Mutating a minibinder against a HigA2-like protein

The target is a HigA2-like helix-turn-helix domain-containing protein, or possibly one domain of it: MEIISLNNLDSAGIKTKLLYIINKIVEKNAWTQAFAAEKLGIDQPKVSQIKNGKIDGFSLERLLGFLKKLDHEITITMTESQEIKSEAEKVKHEVESQ

The starting design is a 75-residue minibinder: SGARRAAQRRKAGDLIDLTMIALRLEHERLTGKPFTPEEDRRVLRAVRRFVRRAVRLAAANLIELEIIIAPAPPQ

Predicted structure:
Amino acid sequence: MEIISLNNLDSAGIKTKLLYIINKIVEKNAWTQAFAAEKLGIDQPKVSQIKNGKIDGFSLERLLGFLKKLDHEITITMTESQEIKSEAEKVKHEVESQ
Amino acid sequence: SGARRAAQRRKAGDLIDLTMIALRLEHERLTGKPFTPEEDRRVLRAVRRFVRRAVRLAAANLIELEIIIAPAPPQ
């Protein structure tokens, strides 16, 4: 399981982390570039670009699509910041005690 | 800053695109038909509002916005 925080990443940073995850899956499975190309539905020069961390040829949508082809689920989550929760609770407590 | 707002818009655009693809696929799975053009426009408008707010709140550190990637369960 991999987690990518979006709060402080731009689009390029997100793509870089997605390429890293895709490369780890390919390496874990010991696929040749030819087999990876067939699995991802792309040509071998594109697989080489992924292996070398070249983000410029790939949209976020396309990279996430590769992960779906590799049988990975993609979930986008939003949770309230714990720091903000703690501060809001302190203010609420102070107001209620007056 | 114009660069920071441009980056937020690009991130929001990417997430809107991903969300719309997921919603179109799920709708077709459930109903057997794609969205009509009017349905698609209505859904897109709602998704744009929601995602743009979420990206803004994350940039202000009011929420944690994350992508989780895990192997799909076997089914």

At the site, a binder strand spanning residues 63 to 71 makes backbone hydrogen bonds with two target strands, one near the N-terminus and one running from His72 to Glu80. The binder's first helix lies against target Leu60, Glu61 and Leu64. All structures and effects here come from computational prediction and scoring of the interface, not from measurement.

Every mutation is in the binder. Each mutant is built on and compared with the parent sequence, meaning the best design so far.

What happens with Ile67 to Tyr and Ala72 to Lys? Ile67 touches target Leu6, and Ala72 touches target Glu73.

Prediction: The mutant is inferior by the score, and it cannot be placed reliably on the target. A tyrosine may be too bulky at position 67, but either mutation could be responsible.

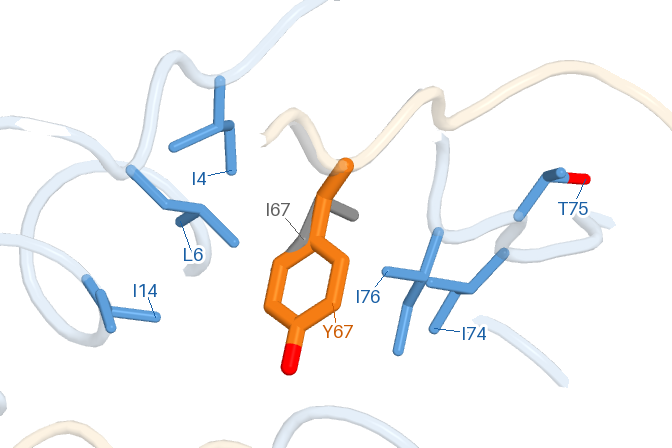
Ile67 to Tyr, with the old side chain in gray, the new one in orange, and target residues including Ile4, Leu6 and Ile74 in blue. The close-ups each come from a single predicted structure, whose polar contacts are dashed; the discussion ignores those that don't recur across predictions.

How do Lys11 to Met and Glu66 to Leu fare? Lys11 hydrogen bonds to the backbone of target Leu6 and Leu9, while Glu66 rests on target Ile3.

Prediction: The pair is predicted to be neutral. Met11 trades the hydrogen bonds for packing against target Leu6, and Leu66 adds contacts with target Ser5 and Thr77. Gains and losses may cancel.

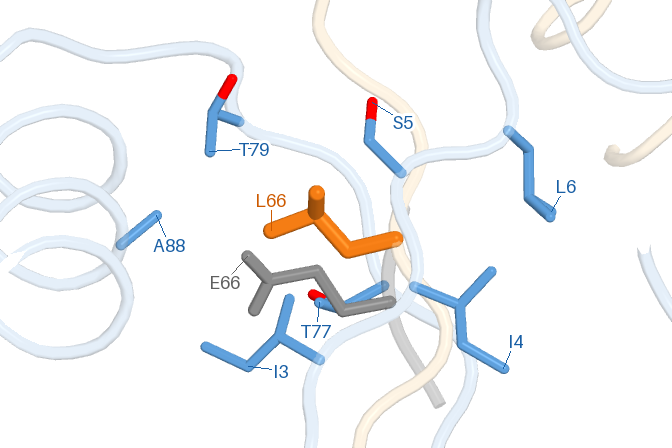
Glu66 to Leu near target Ile3, Ser5 and Thr77.

What does Pro71 to Met do? The proline ends the binder strand, against target His72.

Prediction: This mutation is predicted to be deleterious, and no dependable bound structure emerges. Proline restricts the backbone, so it may hold the strand's end in a shape that flexible methionine does not.

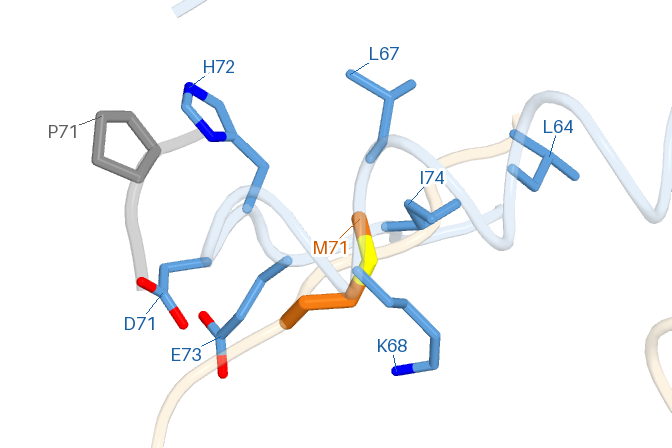
Pro71 to Met, overlaid on the parent's pose, near target Asp71, His72 and Glu73.

What about Ala58 to Gln with Ile67 to Ala? Ala58, in the second helix, contacts target Asn7, and Ile67 meets target Leu6.

Prediction: These are predicted to be tolerated, without a gain. Gln58 still touches target Asn7 but loses a backbone hydrogen bond to it. Ala67 keeps its backbone pairing with target Ile4 and its contact with Leu6, suggesting that a large side chain is unnecessary here.

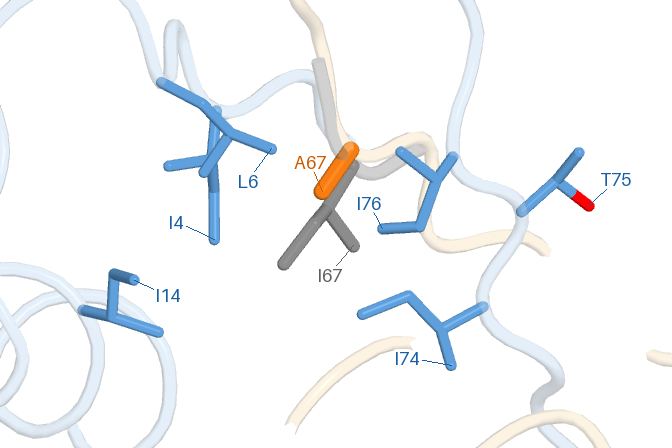
Ile67 to Ala among target Ile4, Leu6 and Ile74.

And Asp14 to Trp with Ile67 to Ala? Asp14, in the first helix, hydrogen bonds to target Ser11 and touches target Leu60. Ile67 lies against target Leu6.

Prediction: The mutant is far superior by the score and becomes the parent sequence. Trp14 spreads across target Asp10, Ser11 and Ile14. Ala67 now reaches target Ile74, and binder Ile69 gains target Ile4 and Ile74. The broad ring may bury more surface while alanine lets the strand settle, though this mutant does not separate the two effects.

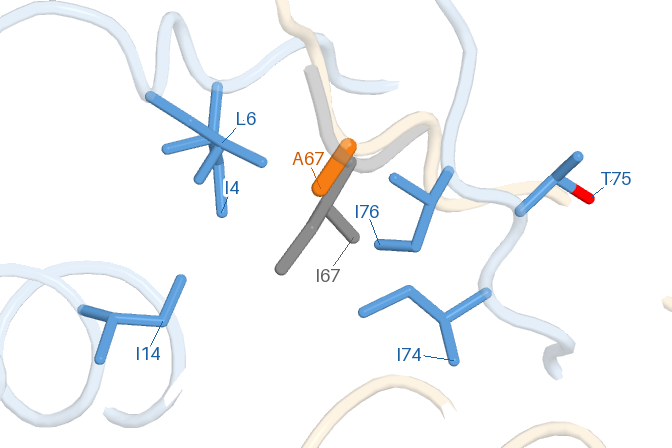
Ile67 to Ala beside target Ile4, Leu6, Ile74 and Ile76.

Do the isomer swaps Leu18 to Ile and Ile63 to Leu matter? Binder Leu18 sits among target Leu60, Leu64, Ile74 and Ile76, and binder Ile63 touches target Met78 and Thr79.

Prediction: Together they are predicted to be highly damaging. Leu63 keeps the same partners, but Ile18 loses target Ile74 and Ile76. Isoleucine branches closer to the backbone and may not reach across this hydrophobic patch, although neither swap is tested alone.

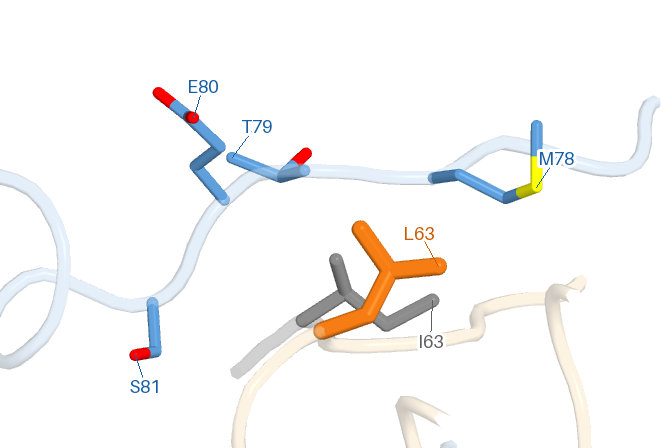
Ile63 to Leu near target Met78 and Thr79.

What follows from Glu64 to Tyr and Ala72 to Arg? The original residues make backbone hydrogen bonds with target Thr79 and Asp71, respectively.

Prediction: The effect is predicted to be neutral. Tyr64 adds a contact with target Ser81, and Arg72 forms salt bridges with target Asp71 and Glu73. Such bridges may add little where water competes for the charges.

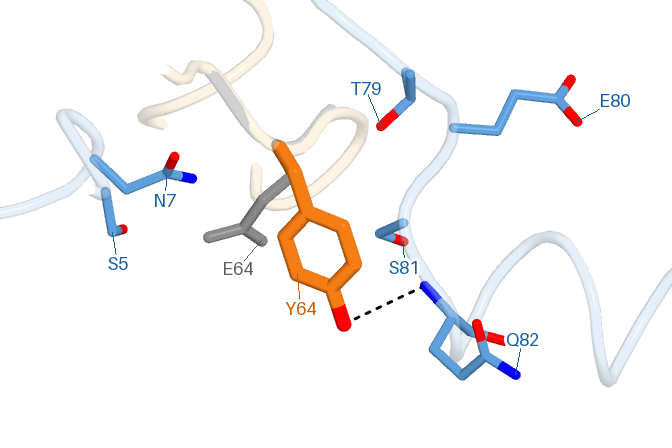
Glu64 to Tyr near target Thr79 and Ser81.

How does Leu65 to Tyr compare? Leu65 pairs with the backbone of target Leu6 and leans on that residue.

Prediction: By the score, tyrosine is far inferior. It gains contacts with target Ile76 and Met78, but hydrogen bonds disappear between binder Lys11 and target Leu9, and between binder Asn61 and target Ser81. Making room for the ring probably shifts the surrounding interface.

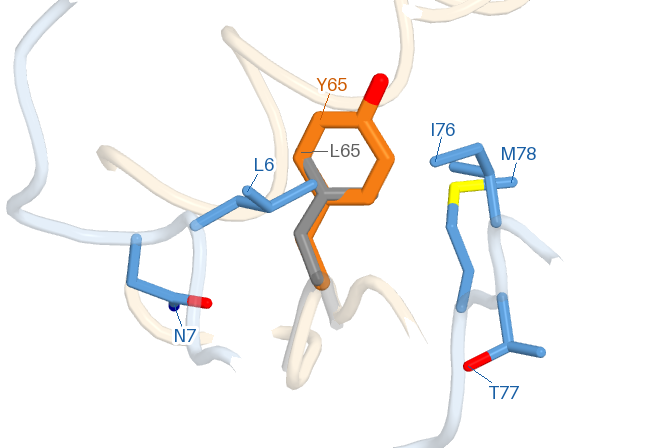
Leu65 to Tyr among target Leu6, Ile76 and Met78.

What does Ile63 to Val do? Ile63 opens the binder strand, against target Met78 and Thr79.

Prediction: Valine is predicted to be beneficial and joins the parent sequence. It keeps both contacts and the backbone hydrogen bond to target Asn7. The contacts do not explain the gain.

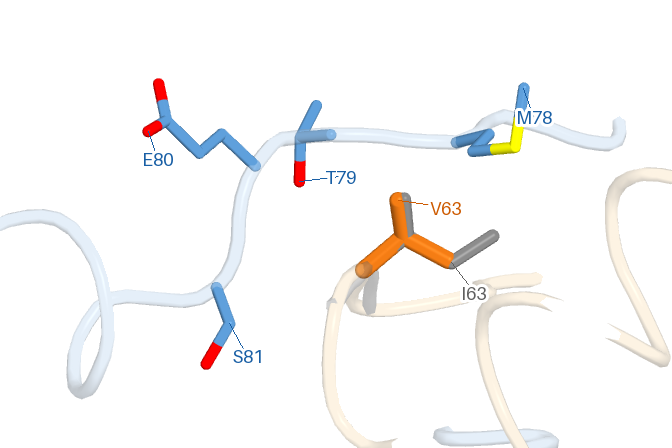
Ile63 to Val beside target Met78 and Thr79.

What about Leu18 to Trp with Ala67 to Leu? Binder Leu18 contacts target Leu60, Leu64, Ile74 and Ile76, while binder Ala67 touches target Leu6 and Ile74.

Prediction: This pair is predicted to be strongly deleterious. Trp18 gives up target Leu60 and Ile76 for Lys68, and binder Leu67 exchanges target Ile74 for Ile76. Binder Trp14 also loses target Asp10 and Ser11. The combined bulk probably overfills the interface's core.

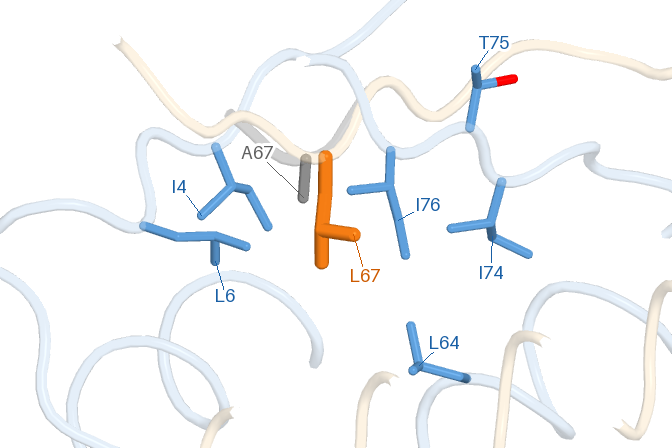
Ala67 to Leu among target Leu6, Ile74 and Ile76.

Does Arg29 to Tyr make a difference? Arg29, in the first helix, only grazes target Glu73.

Prediction: The mutant is inferior by the score, even though Tyr29 finds a contact with target Lys68. A positive charge near target Glu73 may be useful even without close packing.

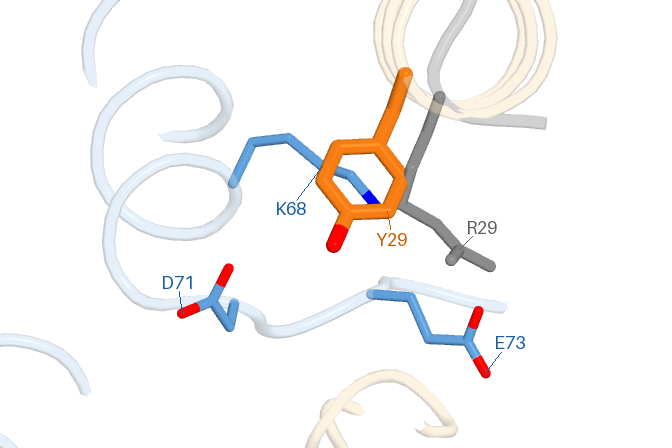
Arg29 to Tyr near target Lys68, Asp71 and Glu73.

How do Leu25 to Asp and Glu66 to Trp fare? Leu25 lies against target Leu64 and Lys68, and Glu66 against target Ile3.

Prediction: They are predicted to be damaging. Asp25 forms a salt bridge with target Lys68, and Trp66 hydrogen bonds to target Thr79. However, binder positions 18 and 25 both lose target Leu64. The new polar bonds may not repay the lost hydrophobic packing, though blame cannot be pinned on one mutation.

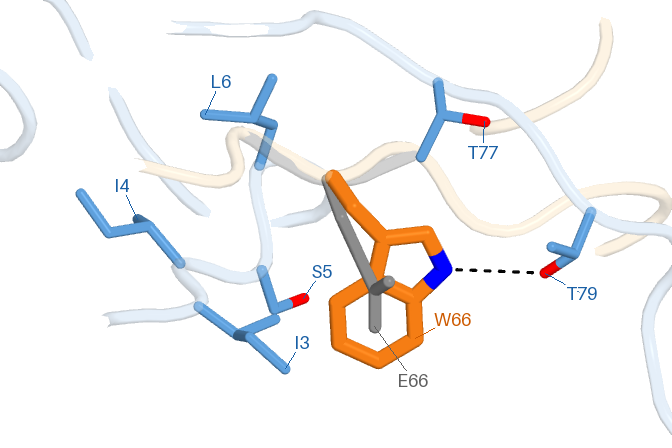
Glu66 to Trp near target Ile3, Ser5, Thr77 and Thr79.

What happens with Leu62 to Arg and Leu65 to Pro? Leu62, in a loop, touches target Ile84. Leu65 touches target Leu6 and Met78 and pairs with the Leu6 backbone.

Prediction: The result is far inferior by the score, with no trustworthy model of the complex. Proline lacks the amide hydrogen used in strand pairing, a plausible cause, but Arg62 may also contribute.

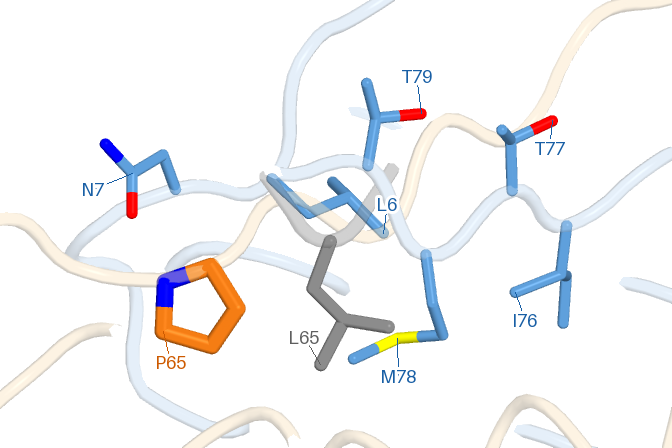
Leu65 to Pro beside target Leu6, Asn7 and Met78.

What does Trp14 to Asn do? The tryptophan covers target Asp10, Ser11 and Ile14.

Prediction: This single mutation is predicted to be severely deleterious. Asn14 touches only target Ser11, and binder Lys11 loses its hydrogen bonds to target Leu6 and Leu9. The large ring appears both to supply packing and to steady nearby contacts.

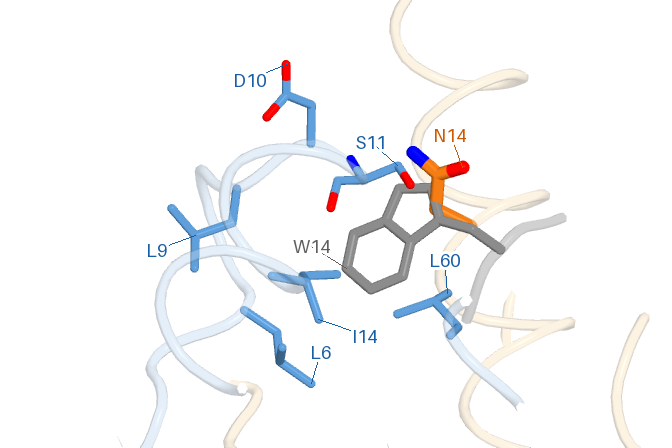
Trp14 to Asn near target Asp10, Ser11 and Ile14.

What about Ile69 to Val with Ala70 to Thr? Ile69 nestles among target Ile4, Ile21, Leu67, His72 and Ile74, and Ala70 pairs with the backbone of target Glu73.

Prediction: The combination is predicted to be neutral, so the parent sequence stays. Val69 loses only target Ile4, which binder Ala67 picks up, and Thr70 touches target Met1. The packing seems simply to be redistributed.

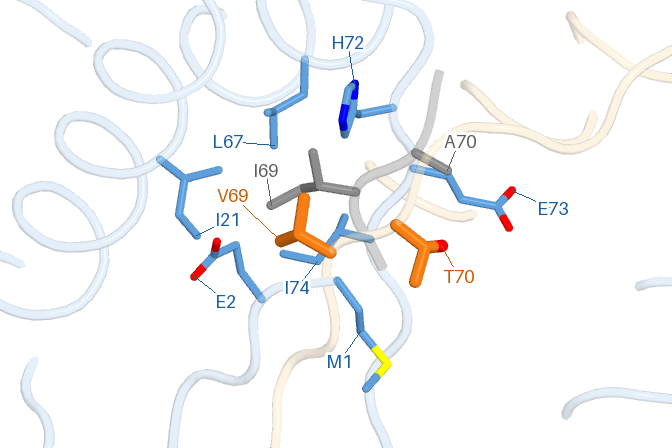
Ile69 to Val and Ala70 to Thr near target Met1, Ile21, His72 and Ile74.

And Glu26 to Arg with Ile69 to Val? Glu26, in the first helix, sits near the likewise negative target Glu73. Ile69 occupies the pocket that includes target Ile4, Ile21 and Leu67.

Prediction: The pair is predicted to be advantageous, and both mutations enter the parent sequence. Arg26 makes only glancing contact with target Glu73, and Val69 again cedes target Ile4 to binder Ala67. Relief of charge repulsion is a plausible reason, since the other Val69 mutant is neutral, but Arg26 is not tested alone.

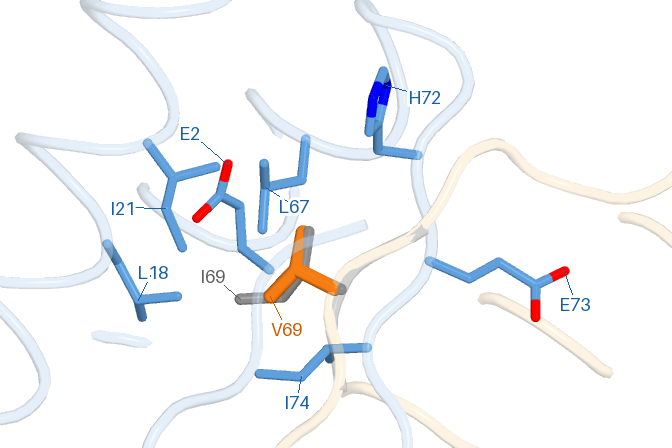
Ile69 to Val among target Ile21, Leu67, His72 and Ile74.

How do Glu64 to Arg and Glu66 to Asn compare? Glu64 touches target Ser81, and Glu66 touches target Ile3.

Prediction: These are predicted to be tolerated, leaving the parent sequence unchanged. Arg64 loses target Ser81, but backbone pairing with target Thr79 and Thr77 persists. The backbone seems to matter more than the side chains here.

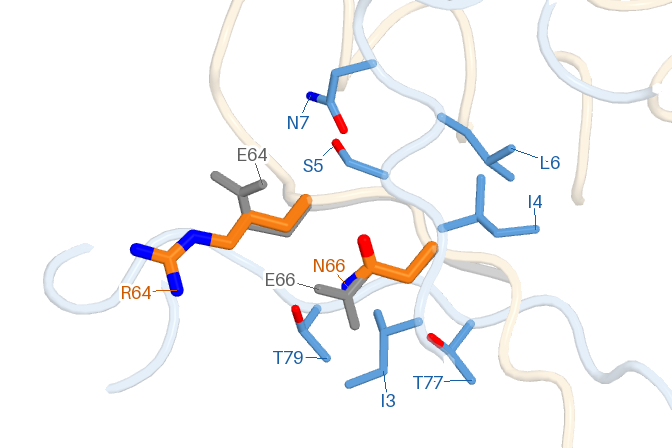
Glu64 to Arg and Glu66 to Asn near target Ile3, Ser5, Thr77 and Thr79.

What follows from Ala58 to Glu and Ala67 to Arg? Ala58 just brushes target Asn7, while Ala67 faces target Ile4, Leu6 and Ile74.

Prediction: The mutant is far inferior by the score, and its position on the target is uncertain. A long, charged arginine probably suits this tight hydrophobic space poorly, though a role for Glu58 cannot be excluded.

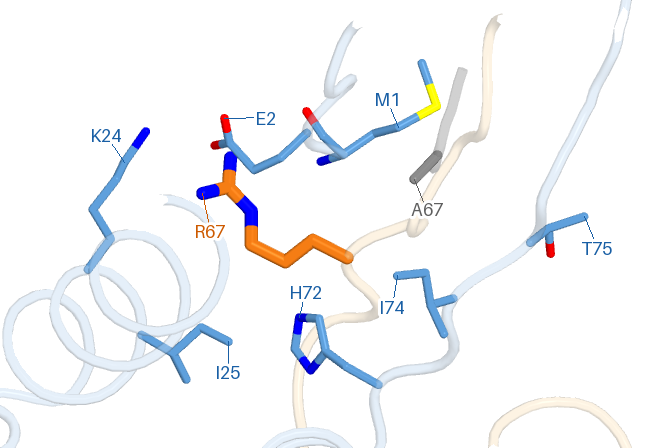
Ala67 to Arg, overlaid on the parent's pose, near target Glu2, His72 and Ile74.

The best design carries Asp14 to Trp, Glu26 to Arg, Ile63 to Val, Ile67 to Ala and Ile69 to Val. It is far superior to the start by the score, and its interface is predicted with confidence.

Its sequence is: SGARRAAQRRKAGWLIDLTMIALRLRHERLTGKPFTPEEDRRVLRAVRRFVRRAVRLAAANLVELEAIVAPAPPQ

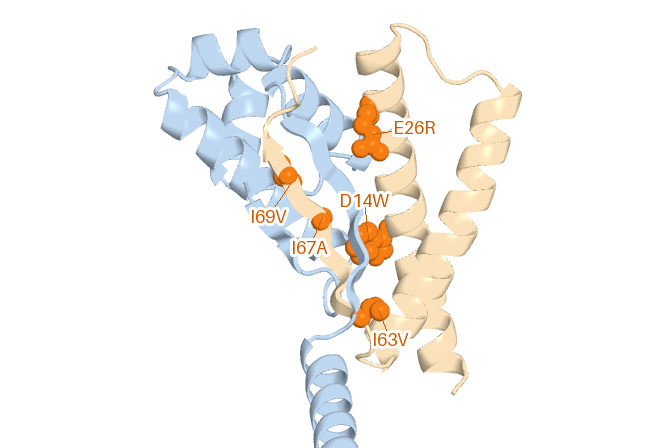
The whole final complex, with the target in pale blue, the binder in pale orange, and side chains that differ from the start as orange spheres.

For this target, the predictions favor a binder strand that pairs with both target strands and carries closely fitted side chains: valine at 63, leucine at 65, a small alanine at 67, valine or isoleucine at 69, and proline at 71. Binder positions 64 and 66 accept varied side chains, and extra salt bridges from position 72 bring no evident gain.

On the binder's first helix, they favor a broad aromatic at 14 over target Asp10, Ser11 and Ile14, with binder Lys11 bonding to the target backbone nearby. Leucines at binder positions 18 and 25 suit the hydrophobic surface around target Leu64, and arginines at 26 and 29 suit the neighborhood of target Glu73.

The predictions argue against a small polar residue at binder position 14, tyrosine at 29 or 65, and methionine at 71. With less certainty, because these mutations come in pairs, they also disfavor reshaping position 18, aspartate at 25, proline at 65, and bulk or charge at 67.